A leucine on an exposed loop marks this site on the target, a cysteine desulfurase from Carnobacteriaceae. Beside the loop lie a strand bearing an arginine and helices that mix nonpolar side chains with aspartates. All structures here were modeled, and the changes in binding are estimates that no experiment has checked.

Target sequence: MKSNTQSLPGGTTRYGISDQAVRYTLRDNAFSVTKNGNFQYERHLSKQLMDKRAPRLKISVSKDLTDLTISTVAPNGLKKIDLYKNDQRQDARIFAEQILDDLVANRVLEKVDP

Starting minibinder: QSELERYLEKYIGDPEEYKRQVERFGRYVERRLRRAERLRRTDPRRYLRDRRRFKALAFQVKIELKILQ

Here is the predicted structure of the unmutated complex.
Amino acid sequence: MKSNTQSLPGGTTRYGISDQAVRYTLRDNAFSVTKNGNFQYERHLSKQLMDKRAPRLKISVSKDLTDLTISTVAPNGLKKIDLYKNDQRQDARIFAEQILDDLVANRVLEKVDP
Amino acid sequence: QSELERYLEKYIGDPEEYKRQVERFGRYVERRLRRAERLRRTDPRRYLRDRRRFKALAFQVKIELKILQ
């Protein structure tokens, strides 16, 4: 059963959880397990992992692999930002797209037709 | 904080050294994956544990090297 689909805020490409994904697929691709058993991947969108001034990519997958959330948030909080509306965000956008493409290649996510 | 983040923390102020250390950490991860493969028959629980640990790190290193290009 296909879960909900998500895009990067402001983006047009839709992603879903791959129907090939299992729990160890998430762990093998750097998702951590939360207290509630869900999976989360998070990274600042900068050339260095710990650049706290950069936007963050957040990807969450429910423990039953049915619910996907993809967001990009401002460095200082939870406010969603649009990587596609500001030329100064182009590098962060490219980094986020590279991460999502690798997750598709590794069968964590899949691209979904509109 | 991931193992890669802890390892790289001391190189943040030197971008060229940071990149070299990502590459070095990647070689370490690949050695550990080869080691884990040798346990597959003799200690399969340890094999699975080590493989999961180092595959996740290999993914992180791969992403970092792509971003640093």

At the start, the binder's first two helices and the loop between them met target Gln48, Leu49 and Met50. Its third helix ran from target Asp28, past Asp102 and Ile99, to Arg43, Phe95 and Lys47. Each variant was built on, and compared with, the best design so far.

The first swap was I67F, near the end of the binder's third helix, where Ile67 had rested against target Lys47 and Phe95. It came out ahead in the prediction and was kept. Phe67 retained those neighbors and reached Arg43, Ser46 and Ile99, while binder Phe59 picked up target Tyr41. The larger, flat ring probably filled space that isoleucine had left open.

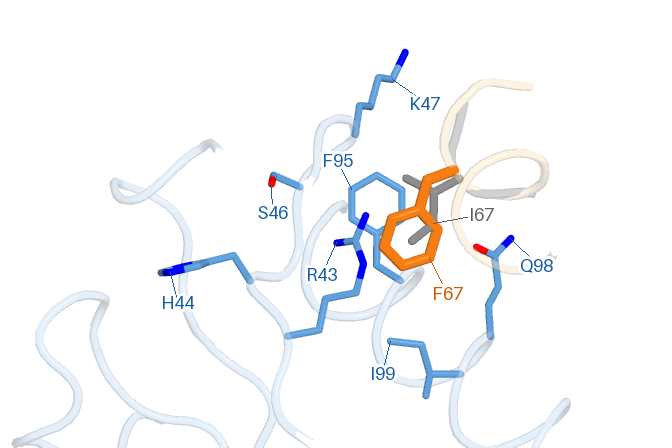
I67F near target Arg43, Lys47, Phe95 and Ile99, with the old side chain in gray, the new one in orange and target residues in blue. These views use one predicted model apiece and draw its polar contacts as dashes; the discussion ignores those that don't recur across predictions.

K66N altered the neighboring lysine, which had lain against target Asp102 and formed a salt bridge with it. Predicted binding was essentially unchanged, and Lys66 stayed. Asparagine hydrogen-bonded to the same aspartate, suggesting that a neutral polar partner could stand in for the charge.

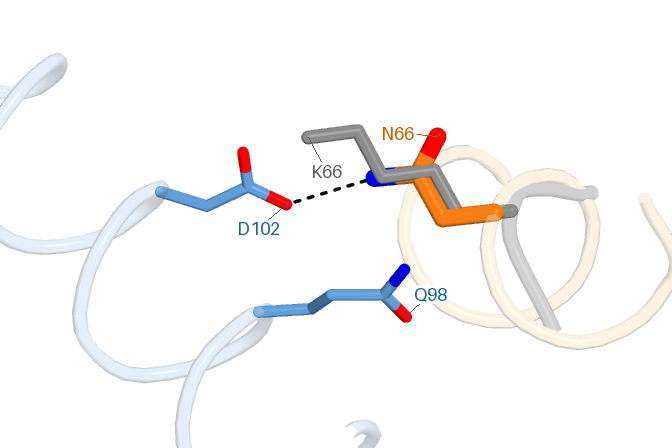
K66N beside target Gln98 and Asp102.

Q1A+E5R changed the binder's N-terminus, where Gln1 had grazed target Met50, and its first helix, where Glu5 had leaned on Leu49 and Met50. The pair was predicted to be harmless but brought no gain, so it was not kept. Ala1 had no lasting contact, and Arg5 touched the same residues as the glutamate. Charge apparently mattered little against these nonpolar side chains.

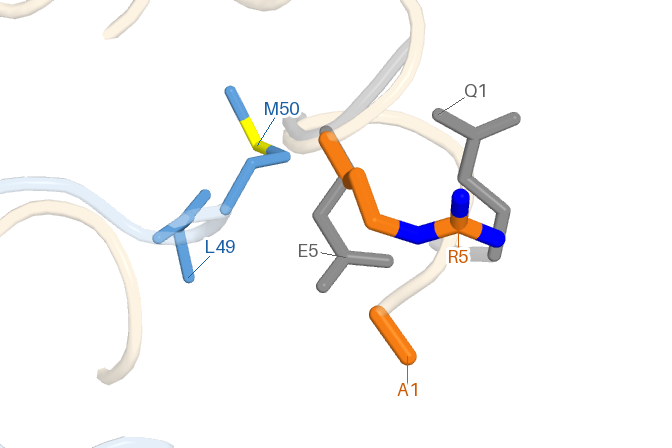
Q1A+E5R with target Leu49 and Met50.

E64Q removed a charge from the third helix, where Glu64 had formed a salt bridge with target Arg43 and touched Leu49. The swap was computed to be favorable and was carried forward. Gln64 hydrogen-bonded to Arg43 and to the backbone of Lys47 and Leu49. An amide can donate hydrogen bonds as well as accept them, which likely suited it to a position between an arginine and a loop backbone.

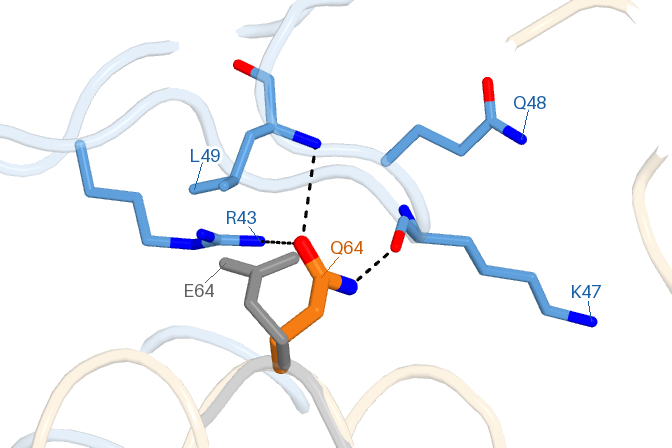
E64Q among target Arg43, Lys47, Gln48 and Leu49.

In L4V+E5L, both swaps fell on the first helix, where Leu4 had contacted target Leu49 and Glu5 had contacted Leu49 and Met50. Predicted binding was far weaker, and the variant was dropped. The model could not place the binder reliably, leaving no contacts to interpret. Valine is shorter than leucine and less suited to helices, but neither swap could be singled out.

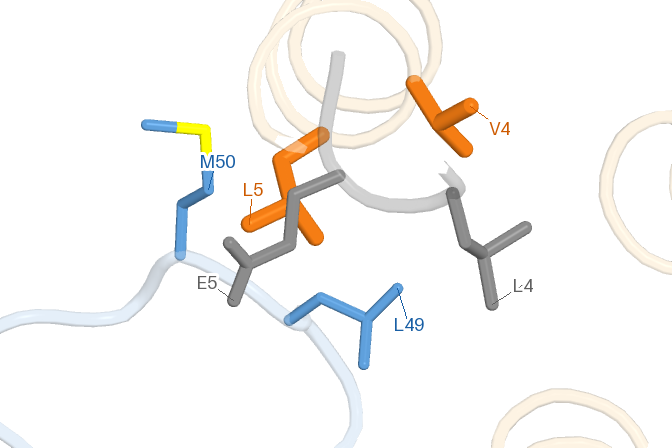
L4V+E5L beside target Leu49 and Met50.

K10Y+I12Y+I63L+K66R spanned two regions of the binder. In the loop, Lys10 had made no lasting contact, while Ile12 had touched target Met50 and shared a backbone hydrogen bond with Gln48. On the third helix, Ile63 had sat against Arg43, Ile99 and Asp102, and Lys66 had paired with Asp102. The variant came out behind in the prediction and was set aside.

Tyr10 stayed off the target, and Tyr12 kept the old contacts while also leaning on Gln48. Leu63 lost Arg43, and Arg66 kept the salt bridge but not the close packing. Binder Ala56 and Phe67 gained target Ala30 and Gln98, respectively. A looser fit around positions 63 and 66 was possible, though these mixed changes gave no clear explanation.

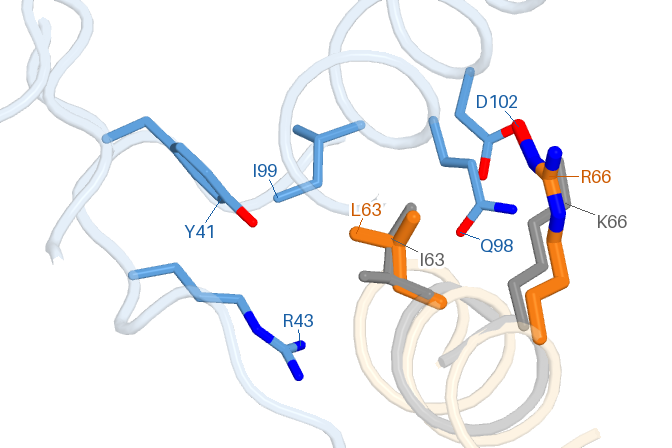
I63L+K66R near target Arg43, Ile99 and Asp102.

I63Y+K66H put rings in place of the same isoleucine, lodged against target Arg43, Ile99 and Asp102, and the lysine paired with Asp102. The combination was predicted to destabilize the complex severely and was discarded. No dependable binding arrangement emerged. Tyrosine may have been too large for the space at 63, but its effect could not be separated from the histidine's.

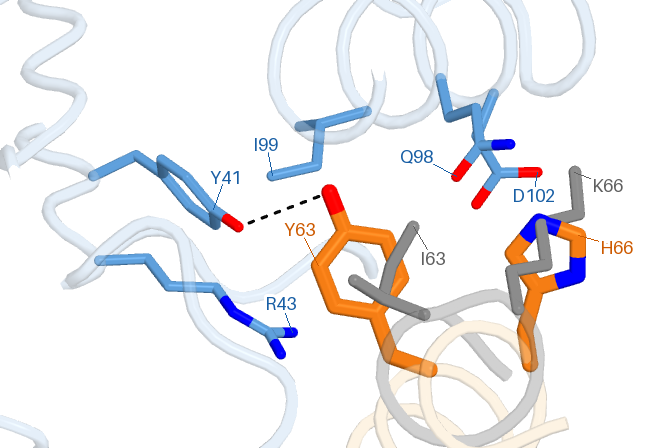
I63Y+K66H with target Tyr41, Arg43, Ile99 and Asp102.

Q69E added a negative charge at the binder's C-terminus, where Gln69 had no persistent contact with the target. The prediction hardly moved, and glutamine was retained. Glu69 also stayed clear, presumably leaving the charge in solvent.

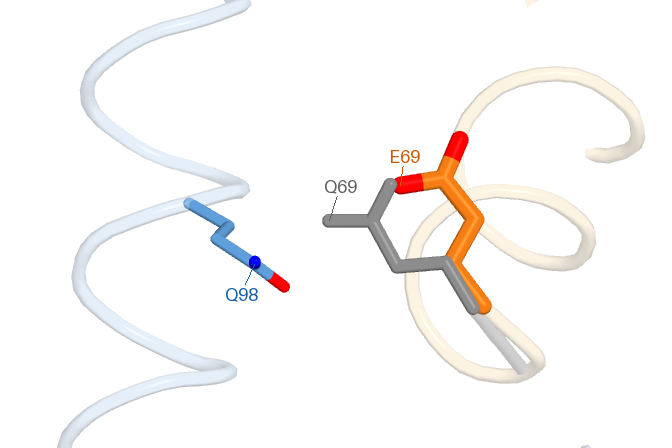
Q69E with target Gln98.

V22T+R52Q combined a swap at Val22, on the second helix and out of contact, with one at Arg52, which had lain on the third helix against the similarly charged target Arg27. Predicted binding was stronger, and both swaps were kept. Thr22 remained off the interface, while Gln52 touched Arg27 and hydrogen-bonded to it. Relief of charge repulsion was the likeliest reason, although R52Q was never tried alone. The gain came despite the loss of hydrogen bonds from the Ile12 backbone to target Gln48 and from Gln64 to the target Leu49 backbone.

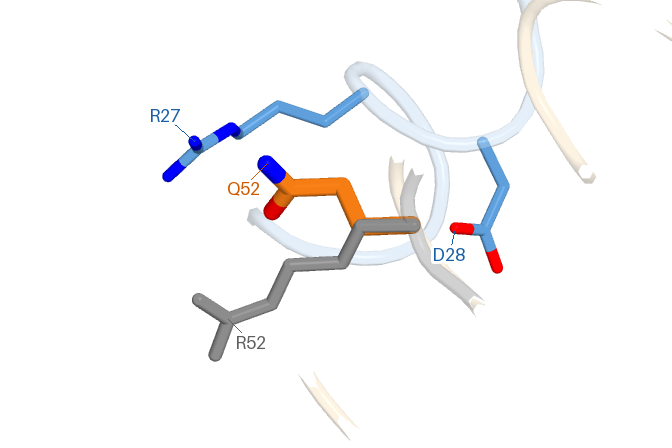
R52Q next to target Arg27 and Asp28.

Next came E5F+L8I+I12V+K62H. Glu5 had lain on target Leu49 and Met50, whereas Leu8, Ile12 and Lys62 had only brushed target Leu49, Gln48 and Asp102, respectively. Together the swaps were predicted to stabilize the complex, and all were adopted. Phe5 covered Leu49 and Met50, Ile8 settled against Leu49, Val12 met Gln48, and His62 hydrogen-bonded to Asp102. Better nonpolar cover for the loop and another partner for the aspartate could each have contributed.

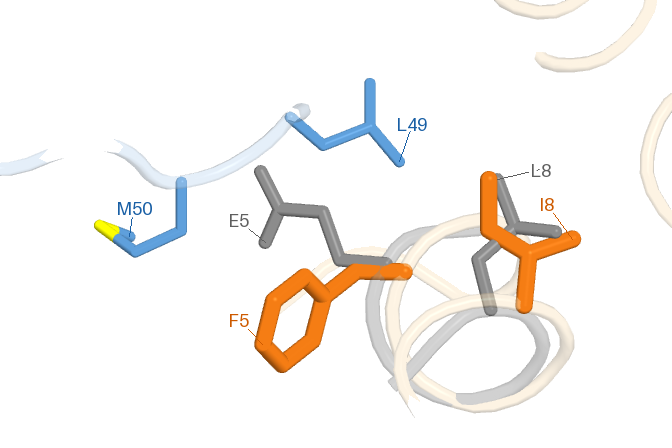
E5F+L8I at target Leu49 and Met50.

Q52W placed a large aromatic side chain where Gln52 had rested on target Arg27. It was computed to be strongly unfavorable, so Gln52 stayed. Trp52 touched Tyr24 as well as Arg27, and binder Lys66 gained target Gln98. These added contacts did not explain the result, though they suggested that lacking a positive charge was not enough at this position.

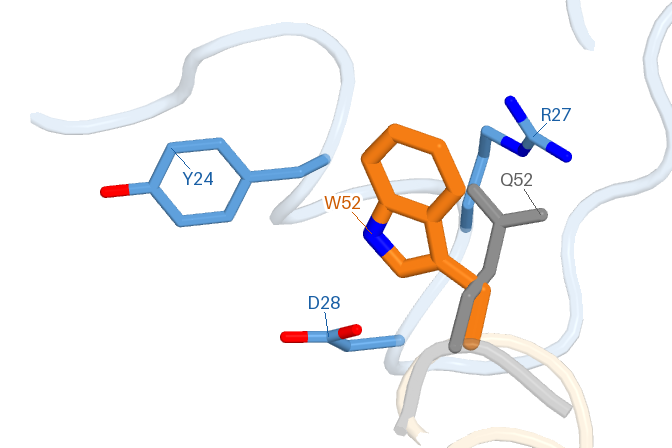
Q52W near target Tyr24, Arg27 and Asp28.

I8E introduced an acid into the first helix, where Ile8 had nestled against target Leu49. This variant fell far behind in the prediction and was not kept. Glu8 touched Gln48 and Leu49 and hydrogen-bonded to the backbone of Leu49 and Met50, and binder Ala56 reached target Ala30. However, binder Tyr18 lost both its contact with Gln48 and its hydrogen bond to the Leu49 backbone. The glutamate seemed to displace the tyrosine, and partly burying a charge probably cost more than the new bonds returned.

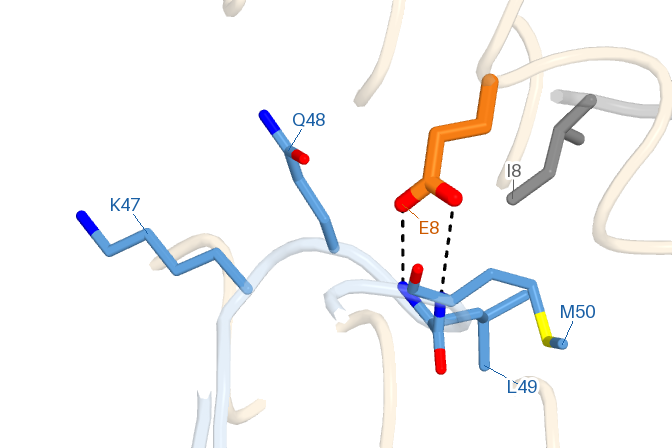
I8E beside target Gln48, Leu49 and Met50.

Q64I+F67W changed Gln64, which had hydrogen-bonded to target Arg43 and the Lys47 backbone and touched Leu49, along with Phe67, which had sat among Arg43, Ser46, Phe95 and Ile99. The pair was predicted to be very harmful and was dropped. Ile64 only skimmed its neighbors, and Trp67 shifted to Lys47, Asp91 and Ile94 while keeping Phe95. On the first helix, Leu4 and Ile8 lost target Leu49 and Phe5 lost Met50, as Glu9 moved onto the loop. Missing hydrogen bonds, an oversized ring or both may have shifted the whole binder.

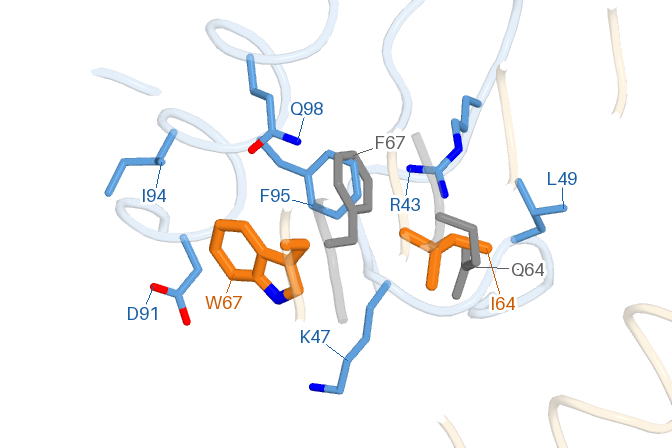
Q64I+F67W with target Arg43, Lys47, Asp91, Ile94 and Phe95.

K55R replaced a third-helix lysine that had lain against target Asp28. Predicted binding stayed about level, and Lys55 remained. Arg55 formed a salt bridge with Asp28, but binder Arg51 lost its own, so one pairing apparently just replaced another.

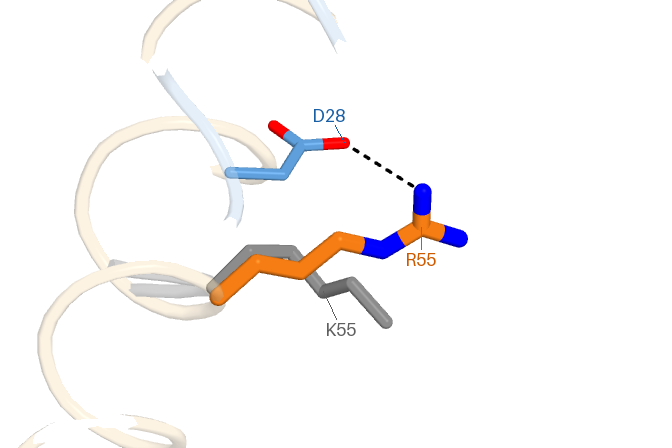
K55R at target Asp28.

Q1N shortened the N-terminal glutamine, which had been in faint contact with target Met50. The swap was computed to be neutral and was not adopted. Asn1 touched Met50 just as lightly, consistent with a terminus that contributed little.

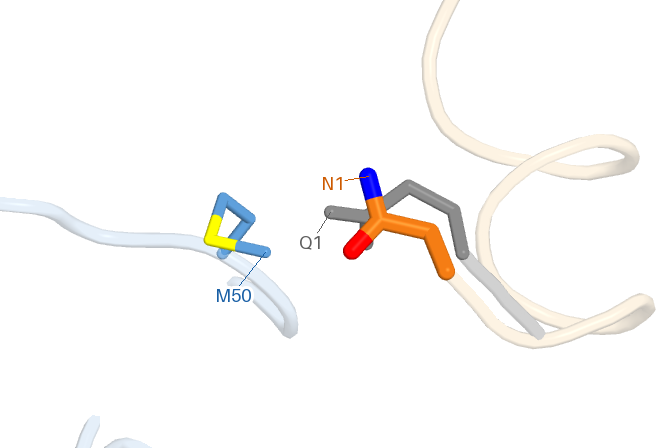
Q1N near target Met50.

L4K+R51K+Q64L+F67Y reached across the interface. Leu4 had touched target Leu49, Arg51 had paired with Asp28, Gln64 had hydrogen-bonded to Arg43 and the Lys47 backbone, and Phe67 had lain among Arg43, Ser46, Phe95 and Ile99. Predicted binding was much weaker, and none of the swaps was kept.

Neither new lysine held the target. Leu64 touched only Lys47, and Tyr67 only Lys47 and Phe95. Binder Glu9 and Val12 made new loop contacts, while Phe5, Ile8 and Tyr18 each lost one. The rearrangement resembled that in Q64I+F67W, pointing toward positions 64 and 67 without isolating either.

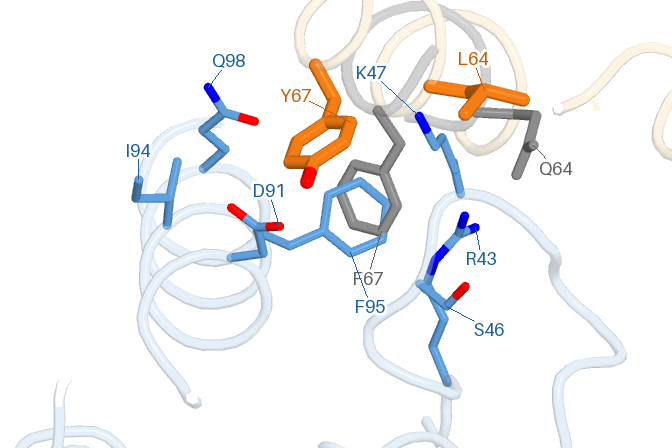
Q64L+F67Y with target Arg43, Ser46, Lys47 and Phe95.

In Q1Y+H62F+I63L+K66M, the replaced residues were Gln1, at the edge of target Met50; His62 and Lys66, both polar partners of Asp102; and Ile63, which had contacted Ile99 and Asp102. The variant came out far behind in the prediction and was discarded. Its position on the target was too uncertain to read contacts from. Surrounding the aspartate with nonpolar side chains was a plausible cause, though I63L had also appeared in an earlier unfavorable variant.

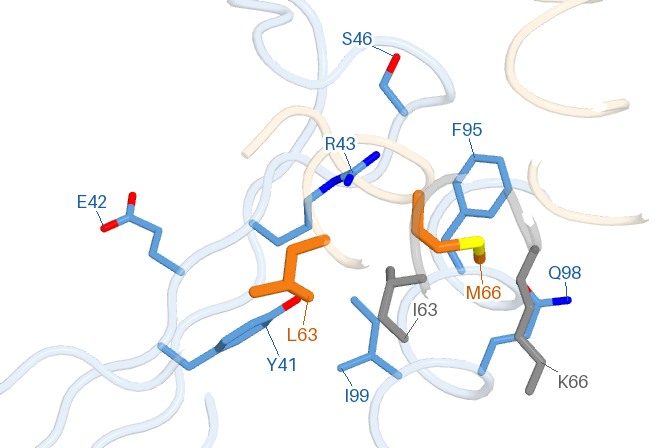
I63L+K66M laid onto the earlier design's pose, with target Tyr41, Arg43, Phe95 and Ile99.

The best design overall carried E5F+L8I+I12V+V22T+R52Q+K62H+E64Q+I67F. Its predicted binding was far stronger than that of the starting design, and its interface was modeled with confidence.

Final minibinder: QSELFRYIEKYVGDPEEYKRQTERFGRYVERRLRRAERLRRTDPRRYLRDRQRFKALAFQVHIQLKFLQ

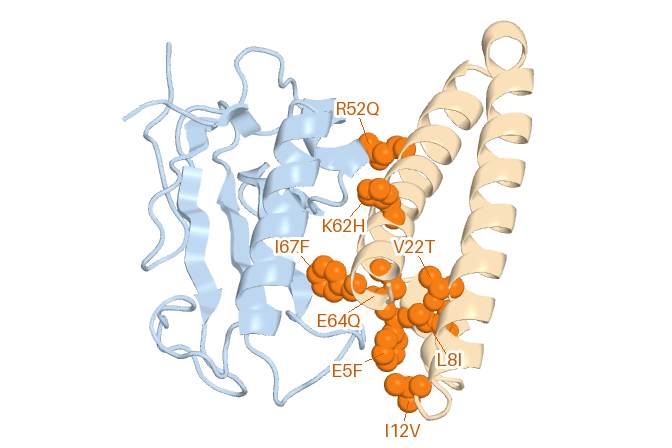
The final complex, with the target in pale blue, the binder in pale orange and the side chains that differ from the start as orange spheres.

The predictions favored phenylalanine at binder position 67, against target Phe95 and Ile99, and glutamine at 64, linking Arg43 to the loop backbone. Each improved the prediction as a single swap. Around target Leu49 and Met50, they favored nonpolar cover from Leu4, Phe5 and Ile8, with Val12 on Gln48 and Tyr18 bonded to the loop backbone. Phe59 and Ile63 filled the middle of the interface. Target Asp102 was best served by polar partners at 62 and 66, Asp28 by a basic residue at 51 or 55, and Arg27 by a neutral amide at 52. The binder's terminal residues mattered little.

The predictions argued against an acid at 8 and tryptophan at 52. Less certainly, since these swaps came in groups, they disfavored shortening Leu4, replacing Ile63, nonpolar residues at 62, 64 or 66, and larger rings at 67. New contacts offered little when they displaced those already holding the target.